The starting design is a nanobody modelled against UPF0235 protein DMG25_06160 from Acidobacteriota, resting its CDR2 and CDR3 loops on the target's strands and an adjoining loop. All structures and binding effects here are computed, not measured, and may be mistaken.

Target: MARLPETSFHIDGNSVSFWVQVKPRSSRQGLELASPGELYLRIHAAPTEGQANEACVQFLARHLRLPQNSVSILAGSRSRRKLIRVTGRSARETVERLQTLVALGTEKESPESKAGRKRSRERGRLTTDN

Starting nanobody: QVQLQESGGGLVQAGGSLRVSCAASGRTEDLPATAWFRQAPGKEREFLAAMFRTGFTFYGDSVRGRFTISRDYAKNSVDLQLDGLRPEDTAVYYCAASDKPRDIEDFDYQDYWGQGTQVTVSS

Computed backbone of the complex, before any changes:
């Protein structure tokens, strides 16, 4: 399973910080390990500063099951390389959830969900009646 | 109450180097984030570099490769080494810090400011 190396994030109390390279205008959204220590955050949103930043915060908060105010951009608001801070109940739990999200996003592409839905829809038309 | 004090400014010839230091008082632990800015006459305050308590650093585009931020544990300061100085680097250099850092390059999100130290680079 793809995993973010422990040296890629830092813990300060209940907060976990890590770098992402934002990939806007992606067909799928997800957290993808591109190489050891290099994490892509794919988002649908346009590359404009406000839209990209909001999309990053919303994606991470939703998939880590945290309030949006638990996720912030510490640096790089005007850059595709952003330093993210996530504050949860415990840093360990947050890291575990991040690793799960990385594993899913690395194995799985946004088209996989759409491809699965397309296949299901196509197969449903063919198989449901037959 | 946190107070920040810059030191190390002065007059230097072009091509020279200076080291500016930011010491914090009124606090027993490292600040979560410390940043350096500068302001030249008639210009907006410009972000230079930041040091986070976690060890992360972040540099502004205009100074990447020339300036280096570091923590001096012996002096308990956050320092900015200014190399390859040019007359365009003439400015007041400010230390800033945050208790809950966010958007570190934006001067509006800093909680504390020092009084500044003048750096003047002559031709």
């Amino acid at each position: 399973m793809a995993r973010l190396p422990e040296t890629s994030f830092h813990i300060d109390g209940n907060s976990v910080s890590f770098w992402v390279q934002v990939k806007p205008r992606s067909s799928r959204q997800g957290l993808e390990l591109a190489s050891p220590g290099e994490l892509y955050l794919r988002i649908h949103a346009a590359p404009t500063e406000g839209q990209a930043n909001e999309a990053c915060v919303q994606f991470l908060a939703r998939h880590l099951r945290l309030p949006q105010n638990s996720v912030s951009i510490l640096a790089g608001s005007r850059s595709r390389r952003k330093l993210i801070r996530v504050t949860g109940r415990s840093a360990r739990e947050t890291v575990e959830r991040l690793q799960t999200l990385v594993a899913l996003g690395t194995e799985k592409e946004s088209p996989e969900s759409k491809a699965g839905r397309k296949r299901s829809r196509e197969r449903g038309r063919l198989t449901t009646d037959n | 109450q946190v107070q920040l004090q810059e030191s190390g400014g002065g007059l230097v010839q072009a091509g020279g180097s200076l080291r500016v230091s930011c010491a914090a008082s009124g606090r027993t632990e490292d600040l979560p984030a410390t940043a350096w800015f500068r302001q030249a006459p008639g210009k907006e305050r410009e972000f230079l570099a930041a040091m986070f308590r976690t060890g992360f650093t972040f540099y502004g585009d205009s100074v990447r490769g020339r300036f280096t931020i570091s923590r001096d544990y012996a002096k308990n300061s956050v320092d900015l080494q200014l190399d390859g100085l040019r007359p365009e680097d003439t400015a007041v250099y400010y230390c800033a810090a945050s208790d809950k850092p966010r958007d570190i390059e934006d001067f509006d999100y800093q909680d504390y400011w020092g009084q500044g130290t003048q750096v003047t680079v002559s031709s």

Numbering runs sequentially along each chain, and residues belong to the nanobody unless marked as the target's. In CDR2, Phe52 lies against target Leu74 and Leu83, Phe56 against target His10, Ser17, Trp19 and Leu83, and Phe58 against target Trp19, Ala75 and Gly76. Arg53 forms a salt bridge with target Asp12, and Thr54 touches target His10. In CDR3, Pro101 meets target Leu74 and Arg85, while Asp103, Ile104 and Glu105 hydrogen-bond along target Ile73 to Ser77. This design is the first lead, and each mutant is built from and compared with the current lead.

What do S98A and P101L do in CDR3?

Result: They are predicted to destabilize the complex greatly. Ser98 has no steady contact, whereas Pro101 touches target Leu74 and hydrogen-bonds through its backbone to target Arg85. The mutant cannot be placed reliably, so the cause remains open.

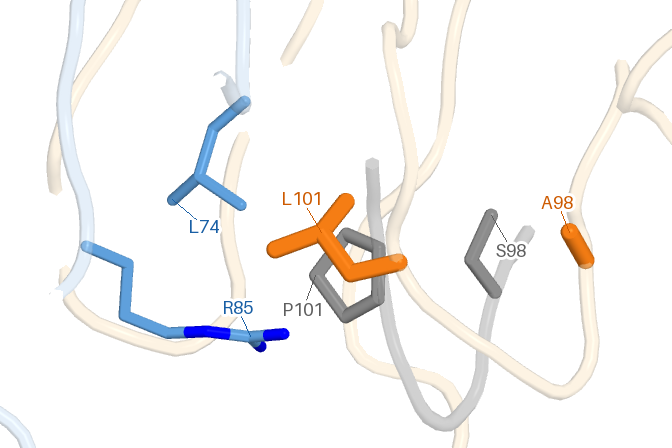
P101L and S98A near target Leu74 and Arg85, with old side chains gray, new ones orange and target residues blue. Here and below, any dashes link polar atoms that lie close in one sampled model; the text counts only contacts that most of the models share.

How does a mutant with F56Y, F58Q and I104V fare?

Result: Strong destabilization is predicted, with no dependable pose. Both phenylalanines lie against target Trp19, which may suit more polar replacements poorly. Shortening Ile104 beside target Ala75 cannot be judged separately here.

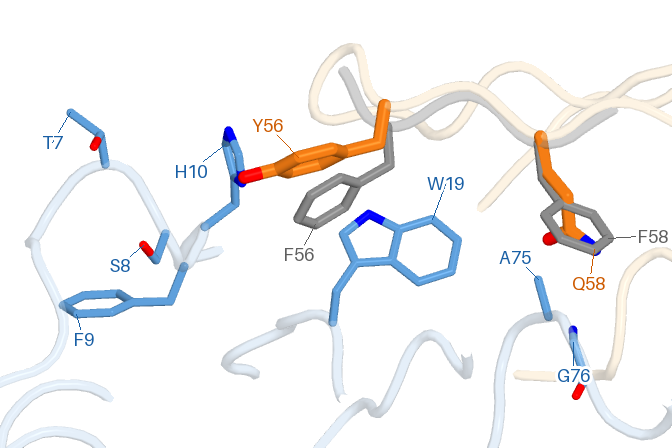
F56Y and F58Q laid onto the lead's pose, near target His10, Trp19, Ala75 and Gly76.

What follows from T57Y with P101V?

Result: The pair is predicted to destabilize the complex severely. Thr57 only grazes target Trp19, and Pro101 rests on target Leu74. Without a trustworthy mutant structure, contacts cannot tell which mutation matters.

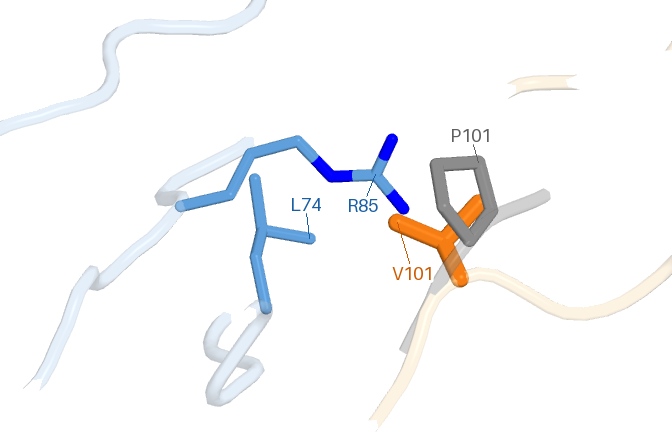
P101V beside target Leu74 and Arg85.

What happens with F52L and R102Q?

Result: The modelled complex is greatly destabilized, and its arrangement is uncertain. Phe52 covers target Leu74 and Leu83, while Arg102 merely brushes target Ile73 and Leu74. Losing the ring from that hydrophobic patch seems the likelier cause.

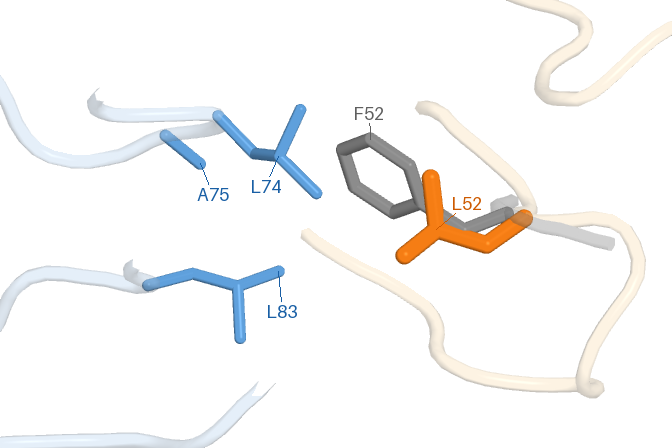
F52L near target Leu74, Ala75 and Leu83.

How do R53G and I104V affect the complex?

Result: Predicted stability is essentially unchanged, and the current lead stays. Gly53 gives up the salt bridge to target Asp12, and Pro101 loses its bond to target Arg85. Val104, like isoleucine, bonds backbone to backbone with target Leu74 and touches target Ala75. The salt bridge appears dispensable here, perhaps because water competes well for such charges.

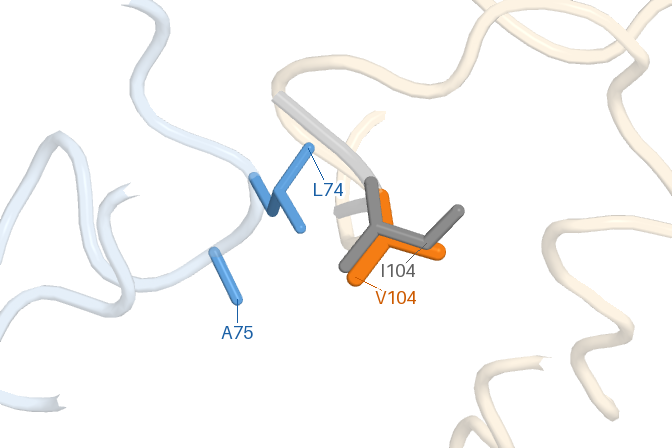
I104V beside target Leu74 and Ala75.

What is the effect of F52D with P101K?

Result: These mutations are predicted to destabilize the complex sharply, leaving no reliable pose. Both original residues touch target Leu74, a nonpolar side chain that would offer little compensation for stripping water from a charge.

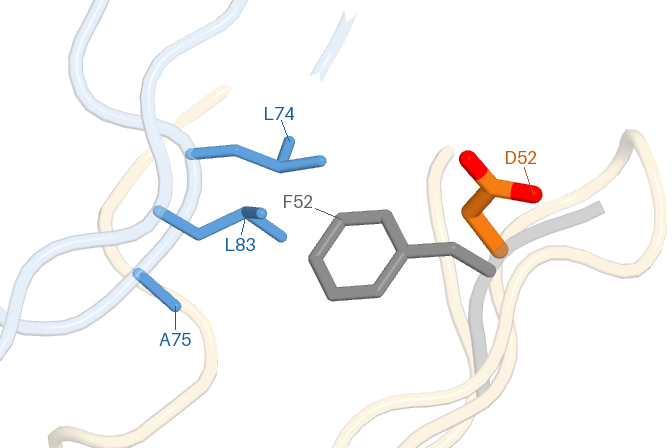
F52D near target Leu74, Ala75 and Leu83.

What do F56L and F58D do together?

Result: They are predicted to destabilize the complex. Two rings on target Trp19 give way to an aliphatic chain and a carboxylate. Reduced hydrophobic cover is a plausible reason, though the mutant's contacts are unresolved.

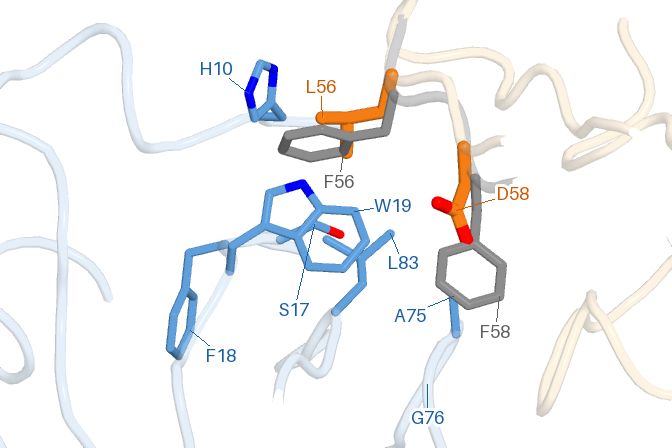
F56L and F58D near target His10, Trp19, Ala75 and Leu83.

How does the combination of T57Y, P101M and R102W fare?

Result: A large destabilization is predicted. Thr57 and Arg102 scarcely reach the target, while Pro101 sits on target Leu74. The bulkier replacements might fit poorly, but no credible pose emerges to check this.

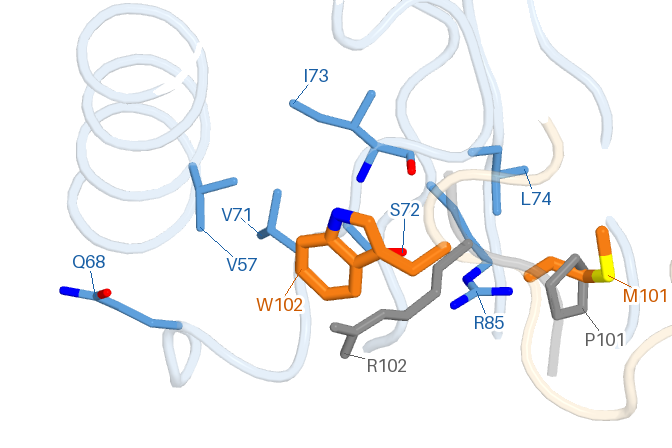
R102W and P101M laid onto the lead's pose, near target Ile73, Leu74 and Arg85.

What comes of F56I, P101L and D106N?

Result: They are predicted to stabilize the complex greatly, and all three pass into the current lead. Ile56 keeps the contacts with target His10, Trp19 and Leu83, dropping the one with target Ser17. Leu101 retains proline's contact with target Leu74 and backbone bond to target Arg85. Residue 106 has no steady contact before or after. Meanwhile, Asp103 loses its backbone bonds to target Ile73 and Leu74, and Glu105 lifts off target Ala75.

Branched aliphatic chains may fit this surface better, but the contacts do not explain the gain, and no mutation earns sole credit. P101L also appears in the first mutant, so its companions evidently matter.

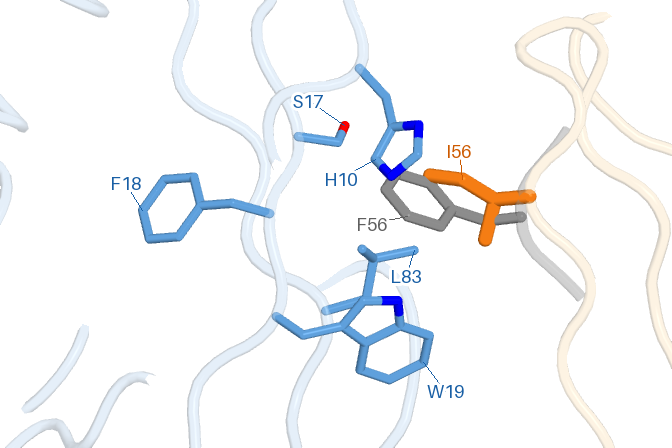
F56I among target His10, Ser17, Trp19 and Leu83.

What do T54I and D103L change?

Result: The complex is predicted to be about as stable as before, and neither mutation is kept. Ile54 touches target His10 and Asp12, as threonine does in the current lead. Leu103 trades a hydrogen bond to target Ser77 for packing along target Ile73, Leu74, Ala75 and Ser77, and Glu105 regains target Ala75. The added packing may simply offset the lost bond.

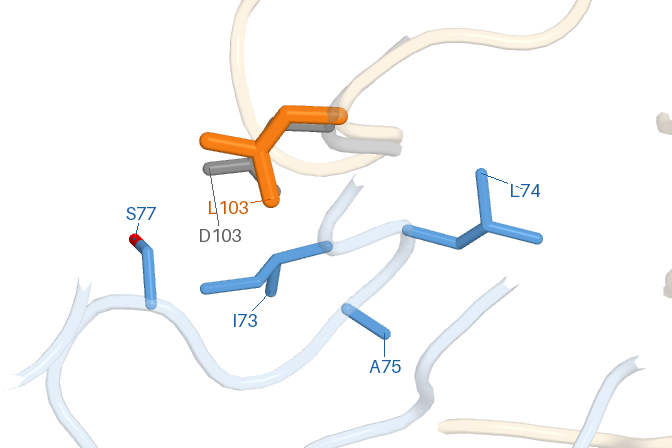
D103L beside target Ile73, Leu74, Ala75 and Ser77.

How does F52L behave alongside T57I?

Result: This mutant is predicted to destabilize the complex strongly. Leu52 hardly reaches target Leu74 and loses target Leu83, while Ile57 loses a faint contact with target Trp19. CDR3 gains contacts with target Ile73, Ala75 and Arg85, but these apparently cannot make up for the thinner packing in CDR2.

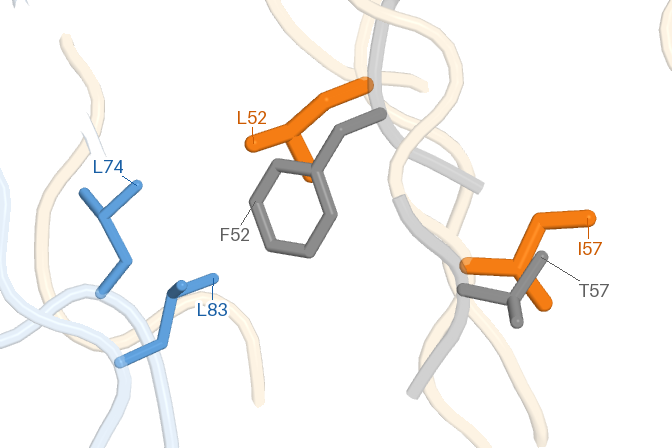
F52L and T57I with target Leu74 and Leu83.

What happens with T54I, F58N and F107P?

Result: Heavy destabilization is predicted. Ile54 keeps target Asp12 but loses target His10, and Asn58 keeps target Trp19 but loses target Ala75. Residue 107 has no steady contact either way, and Asp103 gains contacts with target Ser77. Lost CDR2 packing could be responsible, as could proline constraining the CDR3 backbone.

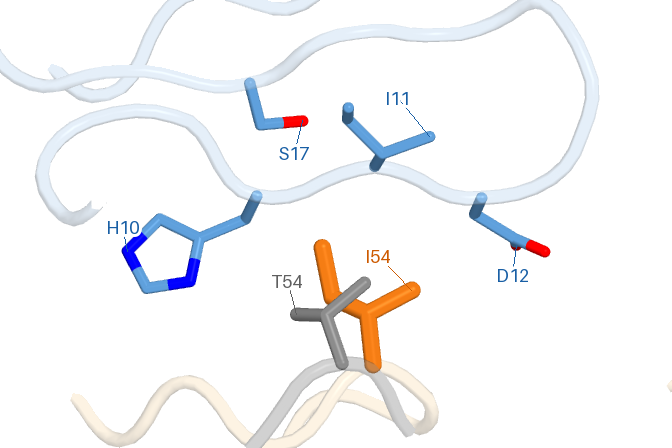
T54I near target His10, Ile11, Asp12 and Ser17.

What is the effect of L31I, F52L and F58N?

Result: Together they are predicted to destabilize the complex greatly. Residue 31 in CDR1 makes no steady contact in either form. Leu52 only skims target Leu74 and Leu83. Asn58 still meets target Trp19 and Ala75, but with a small polar amide. Losing both rings probably outweighs the new packing of Leu101 on target Arg85 and Glu105 on target Ala75.

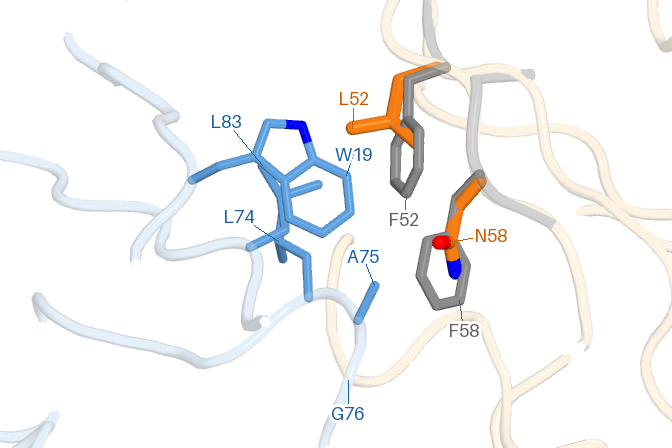
F58N and F52L near target Trp19, Leu74, Ala75 and Leu83.

How do F58W and L101V fare?

Result: They are predicted to stabilize the complex, and this mutant becomes the current lead. Trp58 keeps phenylalanine's contacts with target Trp19 and Ala75 and extends to Gly76 and Ser79 in the target's loop. Val101 preserves the contact with target Leu74 and the backbone bond to target Arg85. The broader indole ring is a plausible source of the gain, although neither mutation is tested alone.

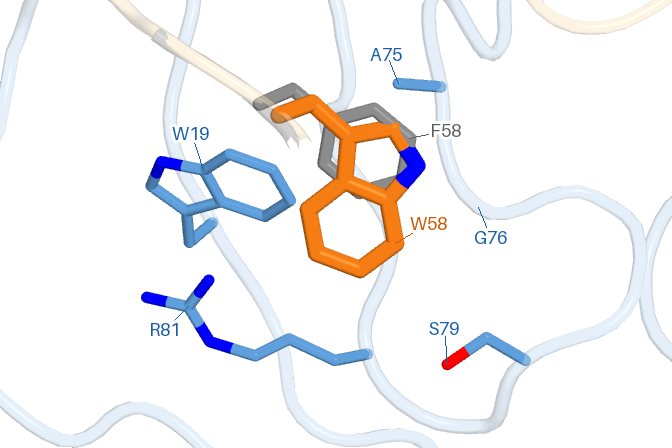
F58W among target Trp19, Ala75, Gly76 and Ser79.

What follows from V101I with I104V?

Result: The modelled complex is strongly destabilized. Ile101 still meets target Leu74 and Arg85, and Val104 still bonds to target Leu74 and touches target Ala75, so the contacts offer no explanation. I104V is tolerated alongside R53G, which hints at Ile101, but that comparison uses a different lead.

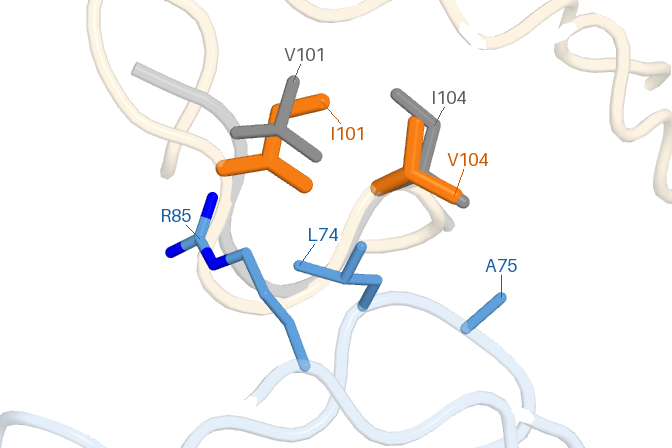
V101I and I104V beside target Leu74, Ala75 and Arg85.

What do W58D and R102K do?

Result: They are predicted to destabilize the complex severely. Asp58 touches only target Trp19, giving up target Ala75, Gly76 and Ser79. Lys102, like arginine, stays at the fringe, and Val101 loses its bond to target Arg85. A short, charged side chain seems unable to span the surface that tryptophan covers.

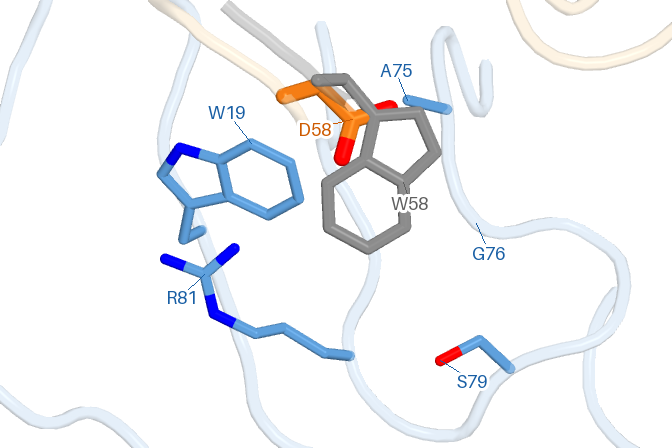
W58D near target Trp19, Ala75, Gly76 and Ser79.

How does the complex respond to F52L, I56V and W58D?

Result: Marked destabilization is predicted. Val56 retains isoleucine's three partners, but Leu52 only brushes target Leu74 and Leu83, and Asp58 holds just target Trp19. The nanobody shifts, separating Thr54 from target His10 and breaking the bond from Glu105 to the backbone of target Ser77. The two aromatic rings may help keep both loops seated.

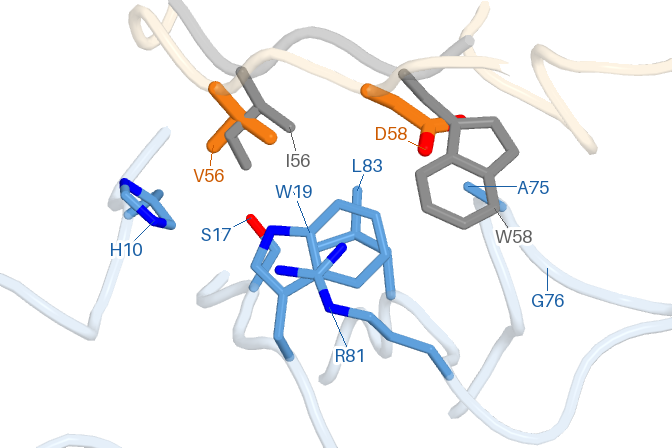
W58D and I56V near target His10, Trp19, Ala75 and Leu83.

The best design overall carries F56I, F58W, P101V and D106N. Together they are predicted to stabilize the complex greatly relative to the start, and the interface is modelled with confidence.

Final nanobody: QVQLQESGGGLVQAGGSLRVSCAASGRTEDLPATAWFRQAPGKEREFLAAMFRTGITWYGDSVRGRFTISRDYAKNSVDLQLDGLRPEDTAVYYCAASDKVRDIENFDYQDYWGQGTQVTVSS

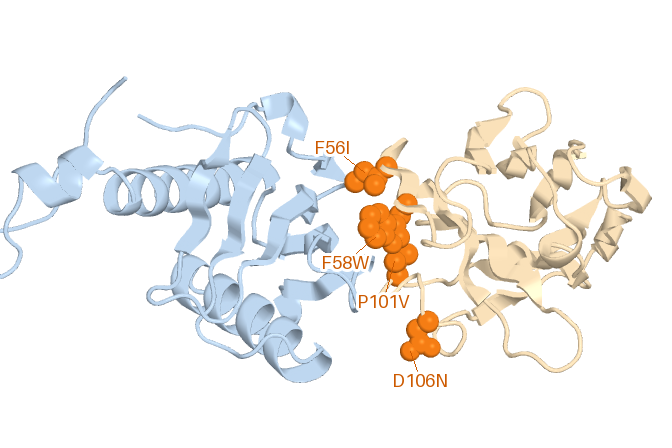
The final complex, with the target pale blue, the nanobody pale orange and side chains that differ from the start as orange spheres.

Against this target, the predictions favor a hydrophobic CDR2 face: phenylalanine at 52 over target Leu74 and Leu83, isoleucine at 56 against target His10, Trp19 and Leu83, and tryptophan at 58 reaching from target Trp19 to the neighboring loop. In CDR3, they favor a nonpolar residue at 101 on target Leu74, with valine or leucine serving depending on accompanying mutations. The best design also retains hydrogen bonds from the backbones of 101 and 104 to target Arg85 and Leu74, and from Asp103 and Glu105 to the target's loop at Gly76 and Ser77.

The Arg53 salt bridge and the Asp103 side chain look replaceable. Although the mutations always come in groups, the predictions consistently disfavor removing the ring at 52 or placing a smaller polar or charged residue at 58. They also advise care with even conservative swaps at 101 and 104.